Minibinder variants against a YdhG-like domain-containing protein

Target, a YdhG-like domain-containing protein from Pseudomonadota: MAEPKTRPTDVPLETLLAGIDEPRRSEARQLAAMMQEATGEPPLVWGGDIVGFGQYAQRYADGRQLPWPLLGFSPRGRELSLYLMDGFSQRQELLARLGRHRTGKSCLYLRRLSDASPEVLRELLHASVAALEPQRIR

Starting binder: QRYEFEDEDLVDFIAYDEALDYADEARERLGLSEAEYRRVLYRRFFERMREYEGEEQAREALRALRAALA

All structures and binding outcomes here were computed, not measured.

1. R to V at position 2 with L to F at position 10 left predicted potency about the same. Binder position 2 made no lasting target contact in either form. On helix 1, F10 kept leucine's contacts with target T6, I50, W68 and P69, and traded W46 for Y83 and M85. The starting binder remained the current lead.

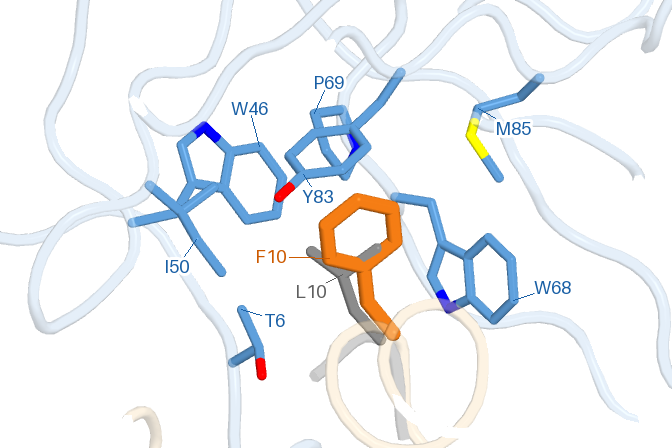
L to F at position 10 among target T6, W46, I50, W68, P69, Y83 and M85, with the old side chain gray, the new orange and target residues blue. In every panel, a dashed line is a polar contact in that particular model; the text counts only contacts that most of the models share.

2. When V to L at position 11 and E to R at position 25 were modeled, the complex was stabilized. On helix 1, L11 still lay against target T6 and now reached I50, while binder R25 rested against target R102 despite their like charges. The added nonpolar contact seemed the likelier benefit, though neither mutation was tested alone. Both were carried forward.

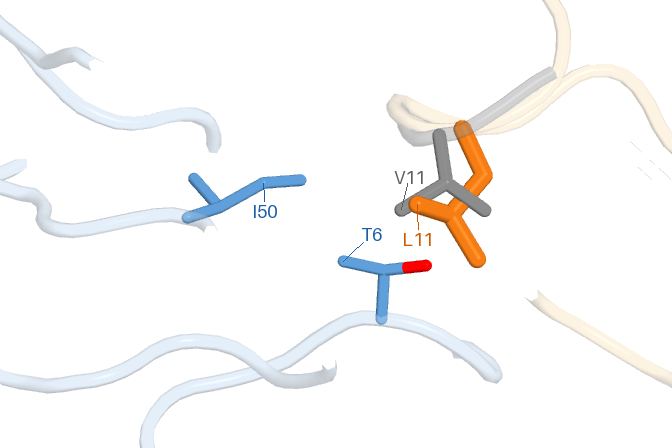
V to L at position 11, with target T6 and I50.

3. Computationally, the candidate carrying D to M at position 9 and F to L at position 13 bound far less favorably than the current lead. Binder loop residue D9 had hydrogen-bonded to target T6, and F13 on helix 1 had touched target W68 and S106. The candidate could not be placed reliably, and either mutation could have been responsible.

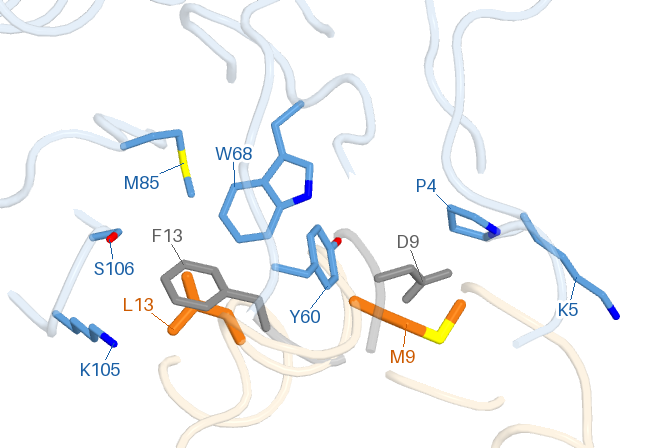
D to M at position 9 and F to L at position 13, near target K5, Y60, W68 and S106.

4. F to M at position 13 gave a candidate predicted to bind better. Methionine retained the contacts with target W68 and S106 and added M85, while binder D17 gained a hydrogen bond to target Y109. A flexible nonpolar chain probably fitted this patch better than a rigid ring. This candidate became the current lead.

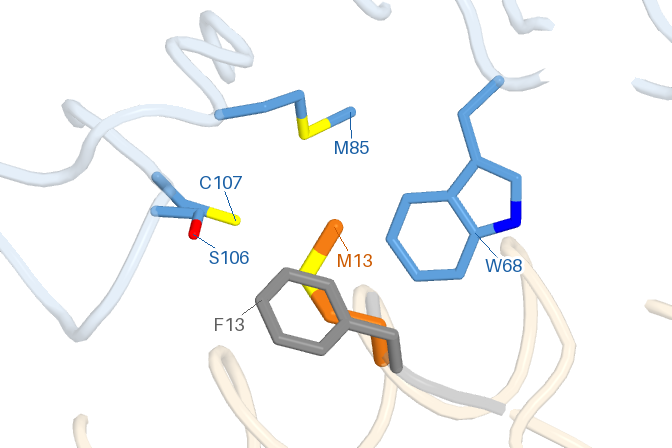
F to M at position 13, with target W68, M85, S106 and C107.

5. For M to Q at position 13 with Y to R at position 52, the predicted binding outlook was strongly negative. Polar Q13 lost methionine's packing and only grazed target Y109. On helix 2, R52 lost tyrosine's hydrogen bond to target R76 and merely brushed K5, T6 and D49. The binder shifted, and its E4 and E18 lost their salt bridges to target K105 and R76, respectively.

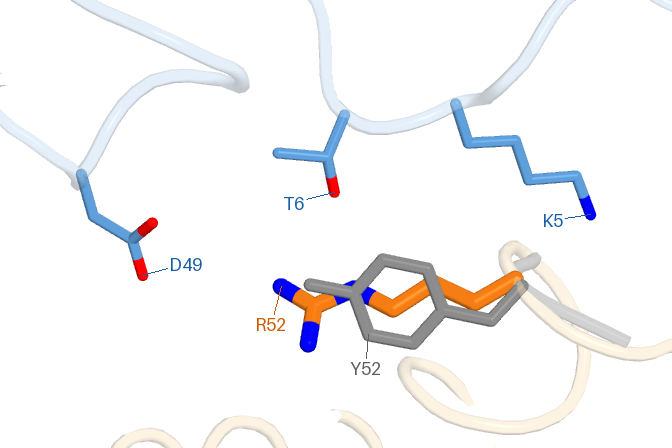
Y to R at position 52 near target K5, T6 and D49, with the old binder overlaid on the new pose.

6. Y to E at position 22 with Y to R at position 52 was classed as sharply reducing predicted affinity. Binder position 22 had no persistent target contact before or after. R52 exchanged the hydrogen bond to target R76 for a salt bridge with D49, but binder E18 and E53 lost theirs to target R76 and K5. The new charge pair apparently could not compensate.

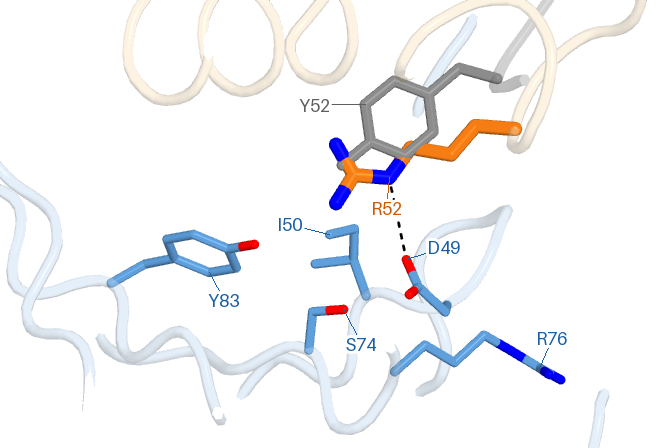
Y to R at position 52, beside target D49, I50, R76 and Y83.

7. L to F at position 10 with L to R at position 11 rendered the binder more potent in the prediction. F10 added target I50, Y83 and M85 to leucine's contacts. R11 hydrogen-bonded to target T6 and the K5 backbone while lying against K5 and I50. Since F10 had brought no gain in candidate 1, arginine or the pairing may have mattered more. Both mutations entered the current lead.

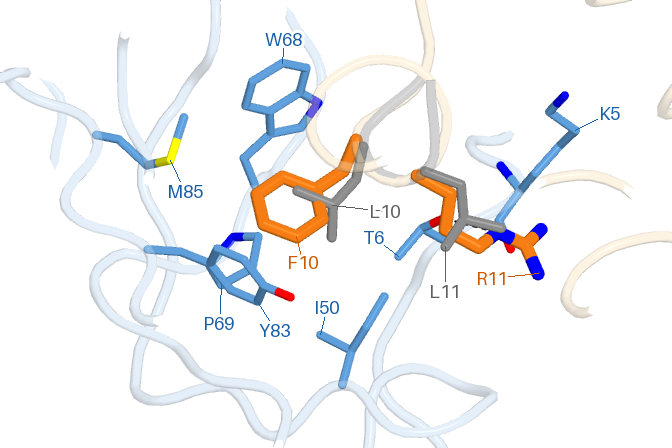
L to F at position 10 and L to R at position 11, among target K5, T6, I50, W68, Y83 and M85.

8. When I to K at position 14 and D to E at position 17 were modeled, the complex was greatly destabilized. On helix 1, I14 had nestled against target I50, Y83 and C107, and binder D17 had hydrogen-bonded to target Y109 and the backbone of K105 and S106. No dependable pose emerged. Charge in a nonpolar patch or an overlong acid could each have spoiled the fit.

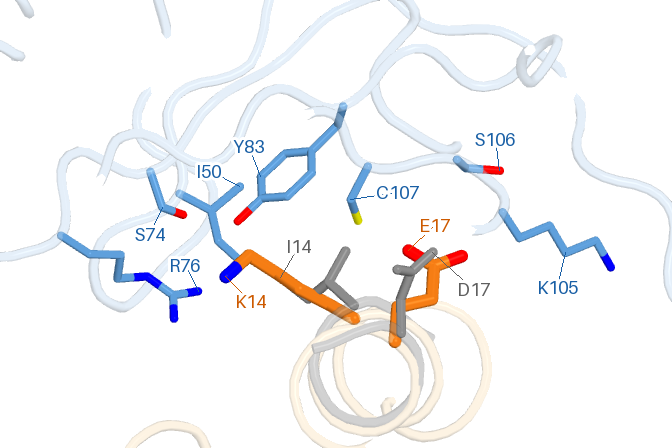
I to K at position 14 and D to E at position 17, overlaid on the earlier pose near target I50, Y83, K105, S106 and C107.

9. In the calculation, the candidate with E to Y at position 18 bound much less favorably than the current lead. E18 on helix 1 had formed a salt bridge with target R76 and a backbone hydrogen bond with Y109, despite lying near acidic E79. The candidate's placement was uncertain, but a bulky neutral ring presumably could not replace the charge pairing.

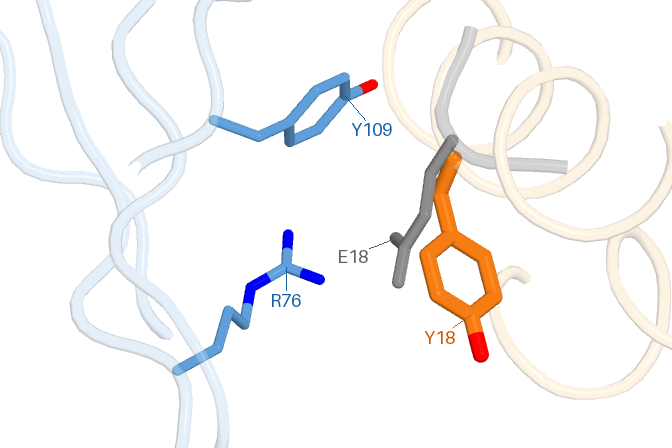
E to Y at position 18, overlaid on the earlier pose beside target R76 and Y109.

10. With R to Y at position 11 and D to L at position 17, the candidate was expected to bind worse. Y11 stayed against target K5 and T6 but lost I50 and the hydrogen bond to the K5 backbone. Binder L17, lacking aspartate's polar tip, only skimmed target M85, S106, C107 and Y109. Lost hydrogen bonding at either site may have contributed.

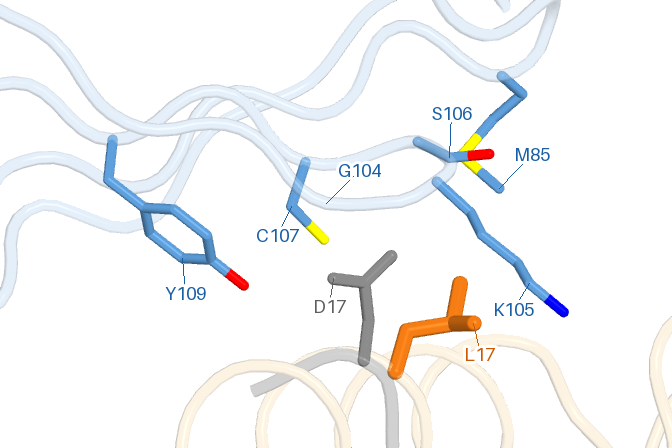
D to L at position 17, with target M85, K105, S106, C107 and Y109.

11. The computed binding outlook for D to L at position 7 with D to H at position 17 was roughly neutral. In the binder's loop, L7 gave up a salt bridge to target R64. H17 lost aspartate's hydrogen bonds and simply leaned on target K105. Binder E8, however, picked up target R64 and made new contacts with Y60 and W68, possibly offsetting those losses. The current lead was kept.

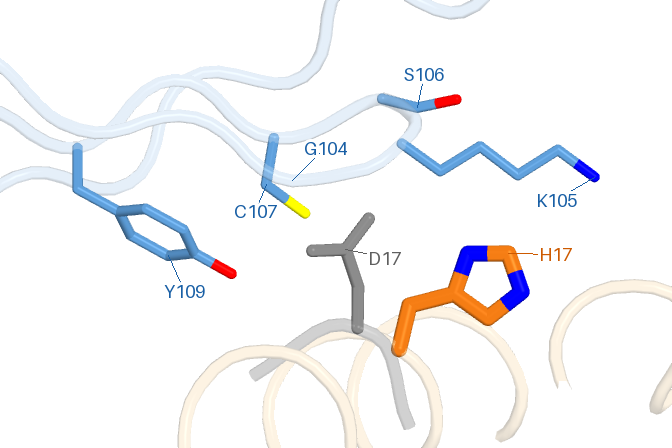
D to H at position 17, near target G104, K105, S106, C107 and Y109.

12. F to L at position 10 with Y to R at position 52 was predicted to be strongly affinity-reducing. The smaller L10 touched only target Q58 and W68. R52 paired with target D49 and hydrogen-bonded to Y83, but the binder moved, and its D9 and E53 lost interactions with target K5. The mutations' separate costs remained unresolved.

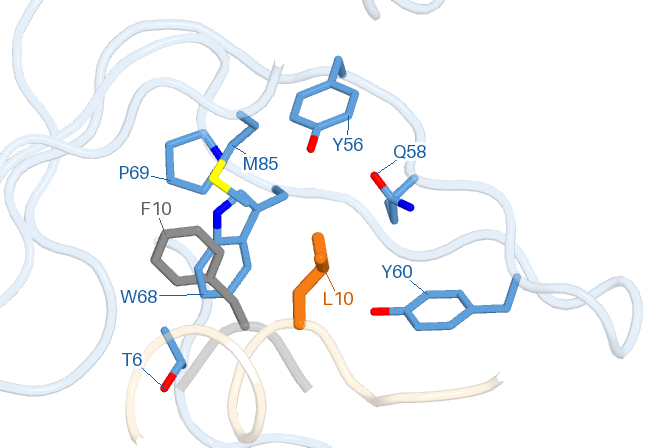
F to L at position 10, among target T6, Q58, W68, P69 and M85.

13. Y to H at position 52 made the modeled binder far less potent. Tyrosine had hydrogen-bonded to target D49 and R76 and rested on I50, whereas histidine held no stable contact and the binder changed position. This single mutation suggested that the site depended on tyrosine's reach and hydroxyl group.

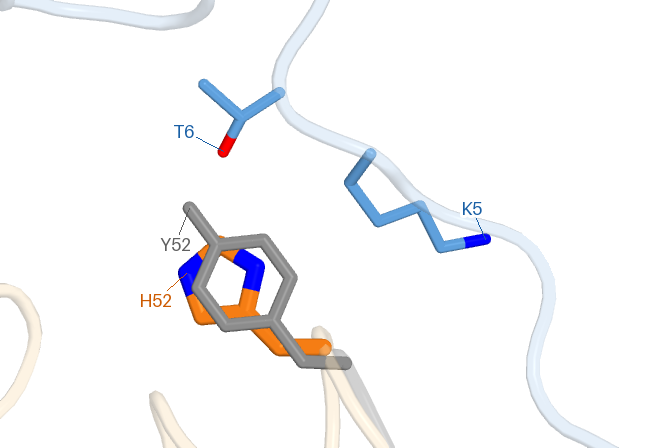
Y to H at position 52 with target K5 and T6, the old binder overlaid on the new pose.

14. Modeling E to D at position 53 destabilized the complex considerably. On helix 2, D53 still touched target K5 but no longer formed the salt bridge, probably because aspartate is one methylene shorter. Elsewhere, binder I14 lost target I50, and binder D17 and E18 lost their hydrogen bonds with target Y109.

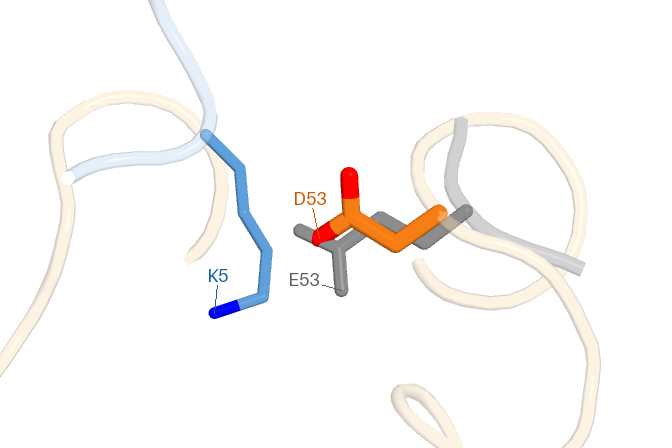
E to D at position 53, beside target K5.

15. Computationally, I to R at position 14 compared very unfavorably with the current lead. No trustworthy binding arrangement was found. Isoleucine's neighbors, target I50, Y83 and C107, formed a largely nonpolar surface that was probably ill suited to a long, charged side chain.

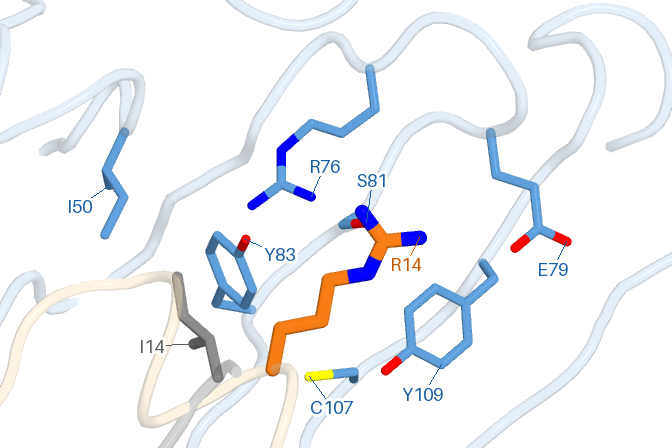
I to R at position 14, with target I50, R76, Y83 and C107.

16. The candidate with I to N at position 14 was predicted to bind far worse. It too lacked a well-defined pose. Asparagine is close to isoleucine in size and uncharged, so polarity alone seemed enough to disrupt packing against target I50, Y83 and C107.

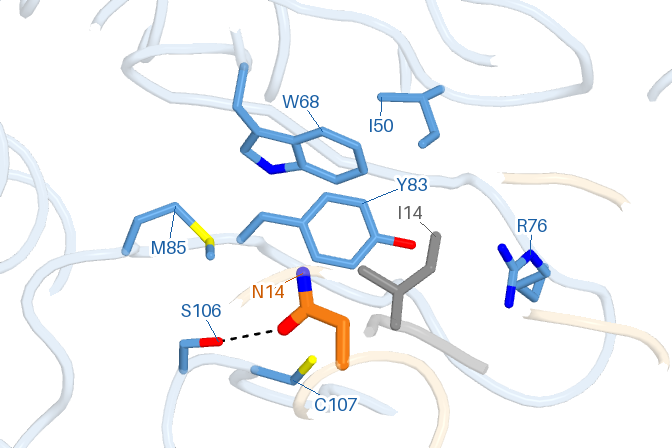
I to N at position 14, among target I50, Y83, M85 and C107.

17. M to W at position 13 had a strongly negative outlook for predicted binding. Methionine had fitted against target W68 and M85, while the candidate could not be positioned with confidence. Together with methionine's advantage over phenylalanine, this suggested limited room for a large, rigid ring.

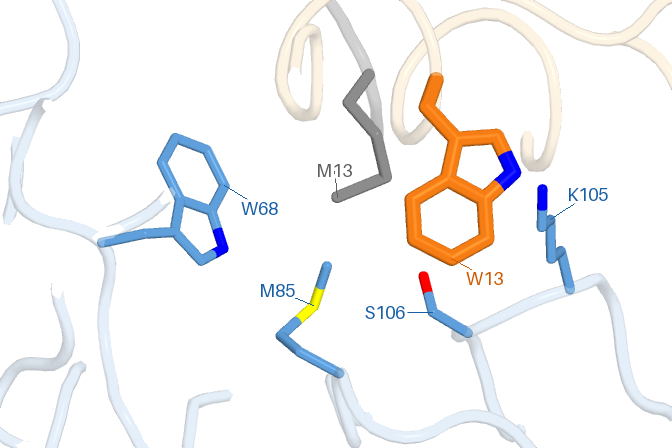
M to W at position 13, near target W68, M85, K105 and S106.

18. D to Y at position 17 was classed as greatly lowering computed affinity. Tyrosine lay against target K105 without aspartate's hydrogen bonds, and binder M13 and I14 lost target M85 and I50, respectively. Histidine had made the same K105 contact in candidate 11, so tyrosine's greater bulk or the absence of that candidate's new loop contacts may have made the difference.

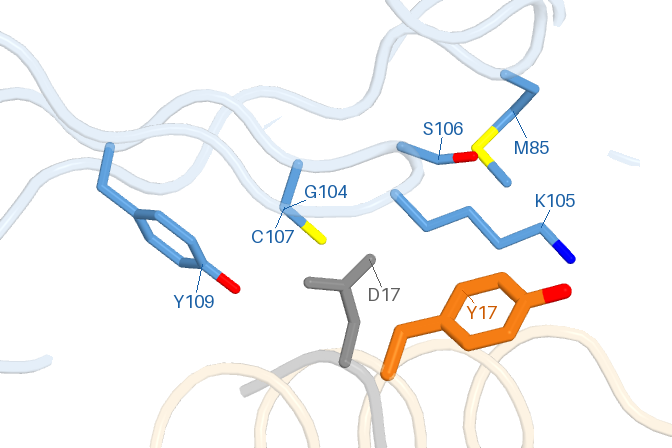
D to Y at position 17, with target M85, K105, S106 and Y109.

19. E to P at position 6 with R to D at position 11 cut predicted potency steeply. Binder loop residue E6 had made no consistent target contact, whereas R11 had engaged target K5, T6 and I50. No reliable pose resulted. A short acid may have failed to replace arginine, or proline may have distorted the loop.

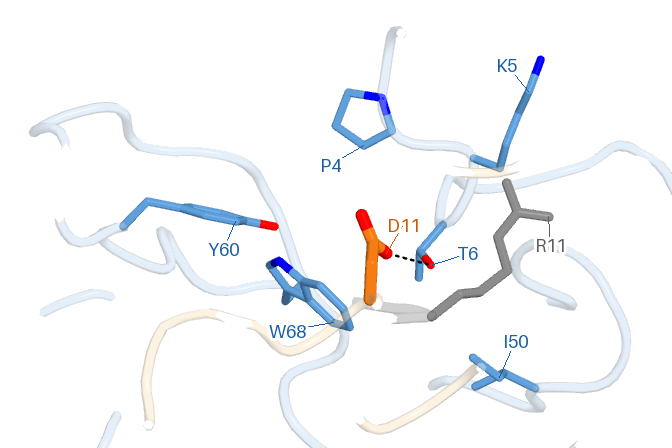
R to D at position 11, near target P4, K5, T6 and I50.

The best design overall was candidate 7: QRYEFEDEDFRDMIAYDEALDYADRARERLGLSEAEYRRVLYRRFFERMREYEGEEQAREALRALRAALA

It carried L to F at position 10, V to R at position 11, F to M at position 13 and E to R at position 25. It was predicted to bind far better than the starting binder, with a confidently modeled interface.

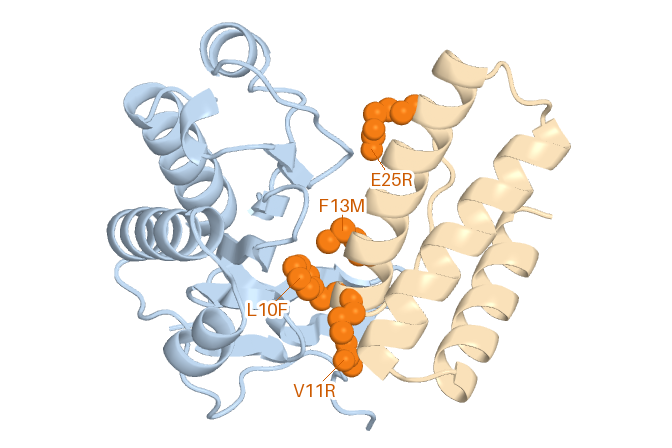
The whole final complex, with the target pale blue, the binder pale orange and side chains that differ from the start as orange spheres.

The predictions favored a nonpolar core on binder helix 1: F10 spanning target I50, W68, P69, Y83 and M85, flexible M13 against target W68 and M85, and I14 against target I50, Y83 and C107. Around it, they favored binder D9 and R11 hydrogen-bonding to target K5 and T6, binder E18 pairing with target R76, and binder D17 meeting the backbone of target K105 and S106, although histidine was tolerated at position 17 alongside L7. On helix 2, they favored Y52 linking target D49 and R76, and E53, an acid long enough to pair with target K5.

They disfavored polar or charged residues at binder position 14, tryptophan at 13, tyrosine at 17 or 18, histidine at 52 and a shorter acid at 53. Arginine at 52 was never tested alone, but every candidate carrying it was predicted to bind far worse.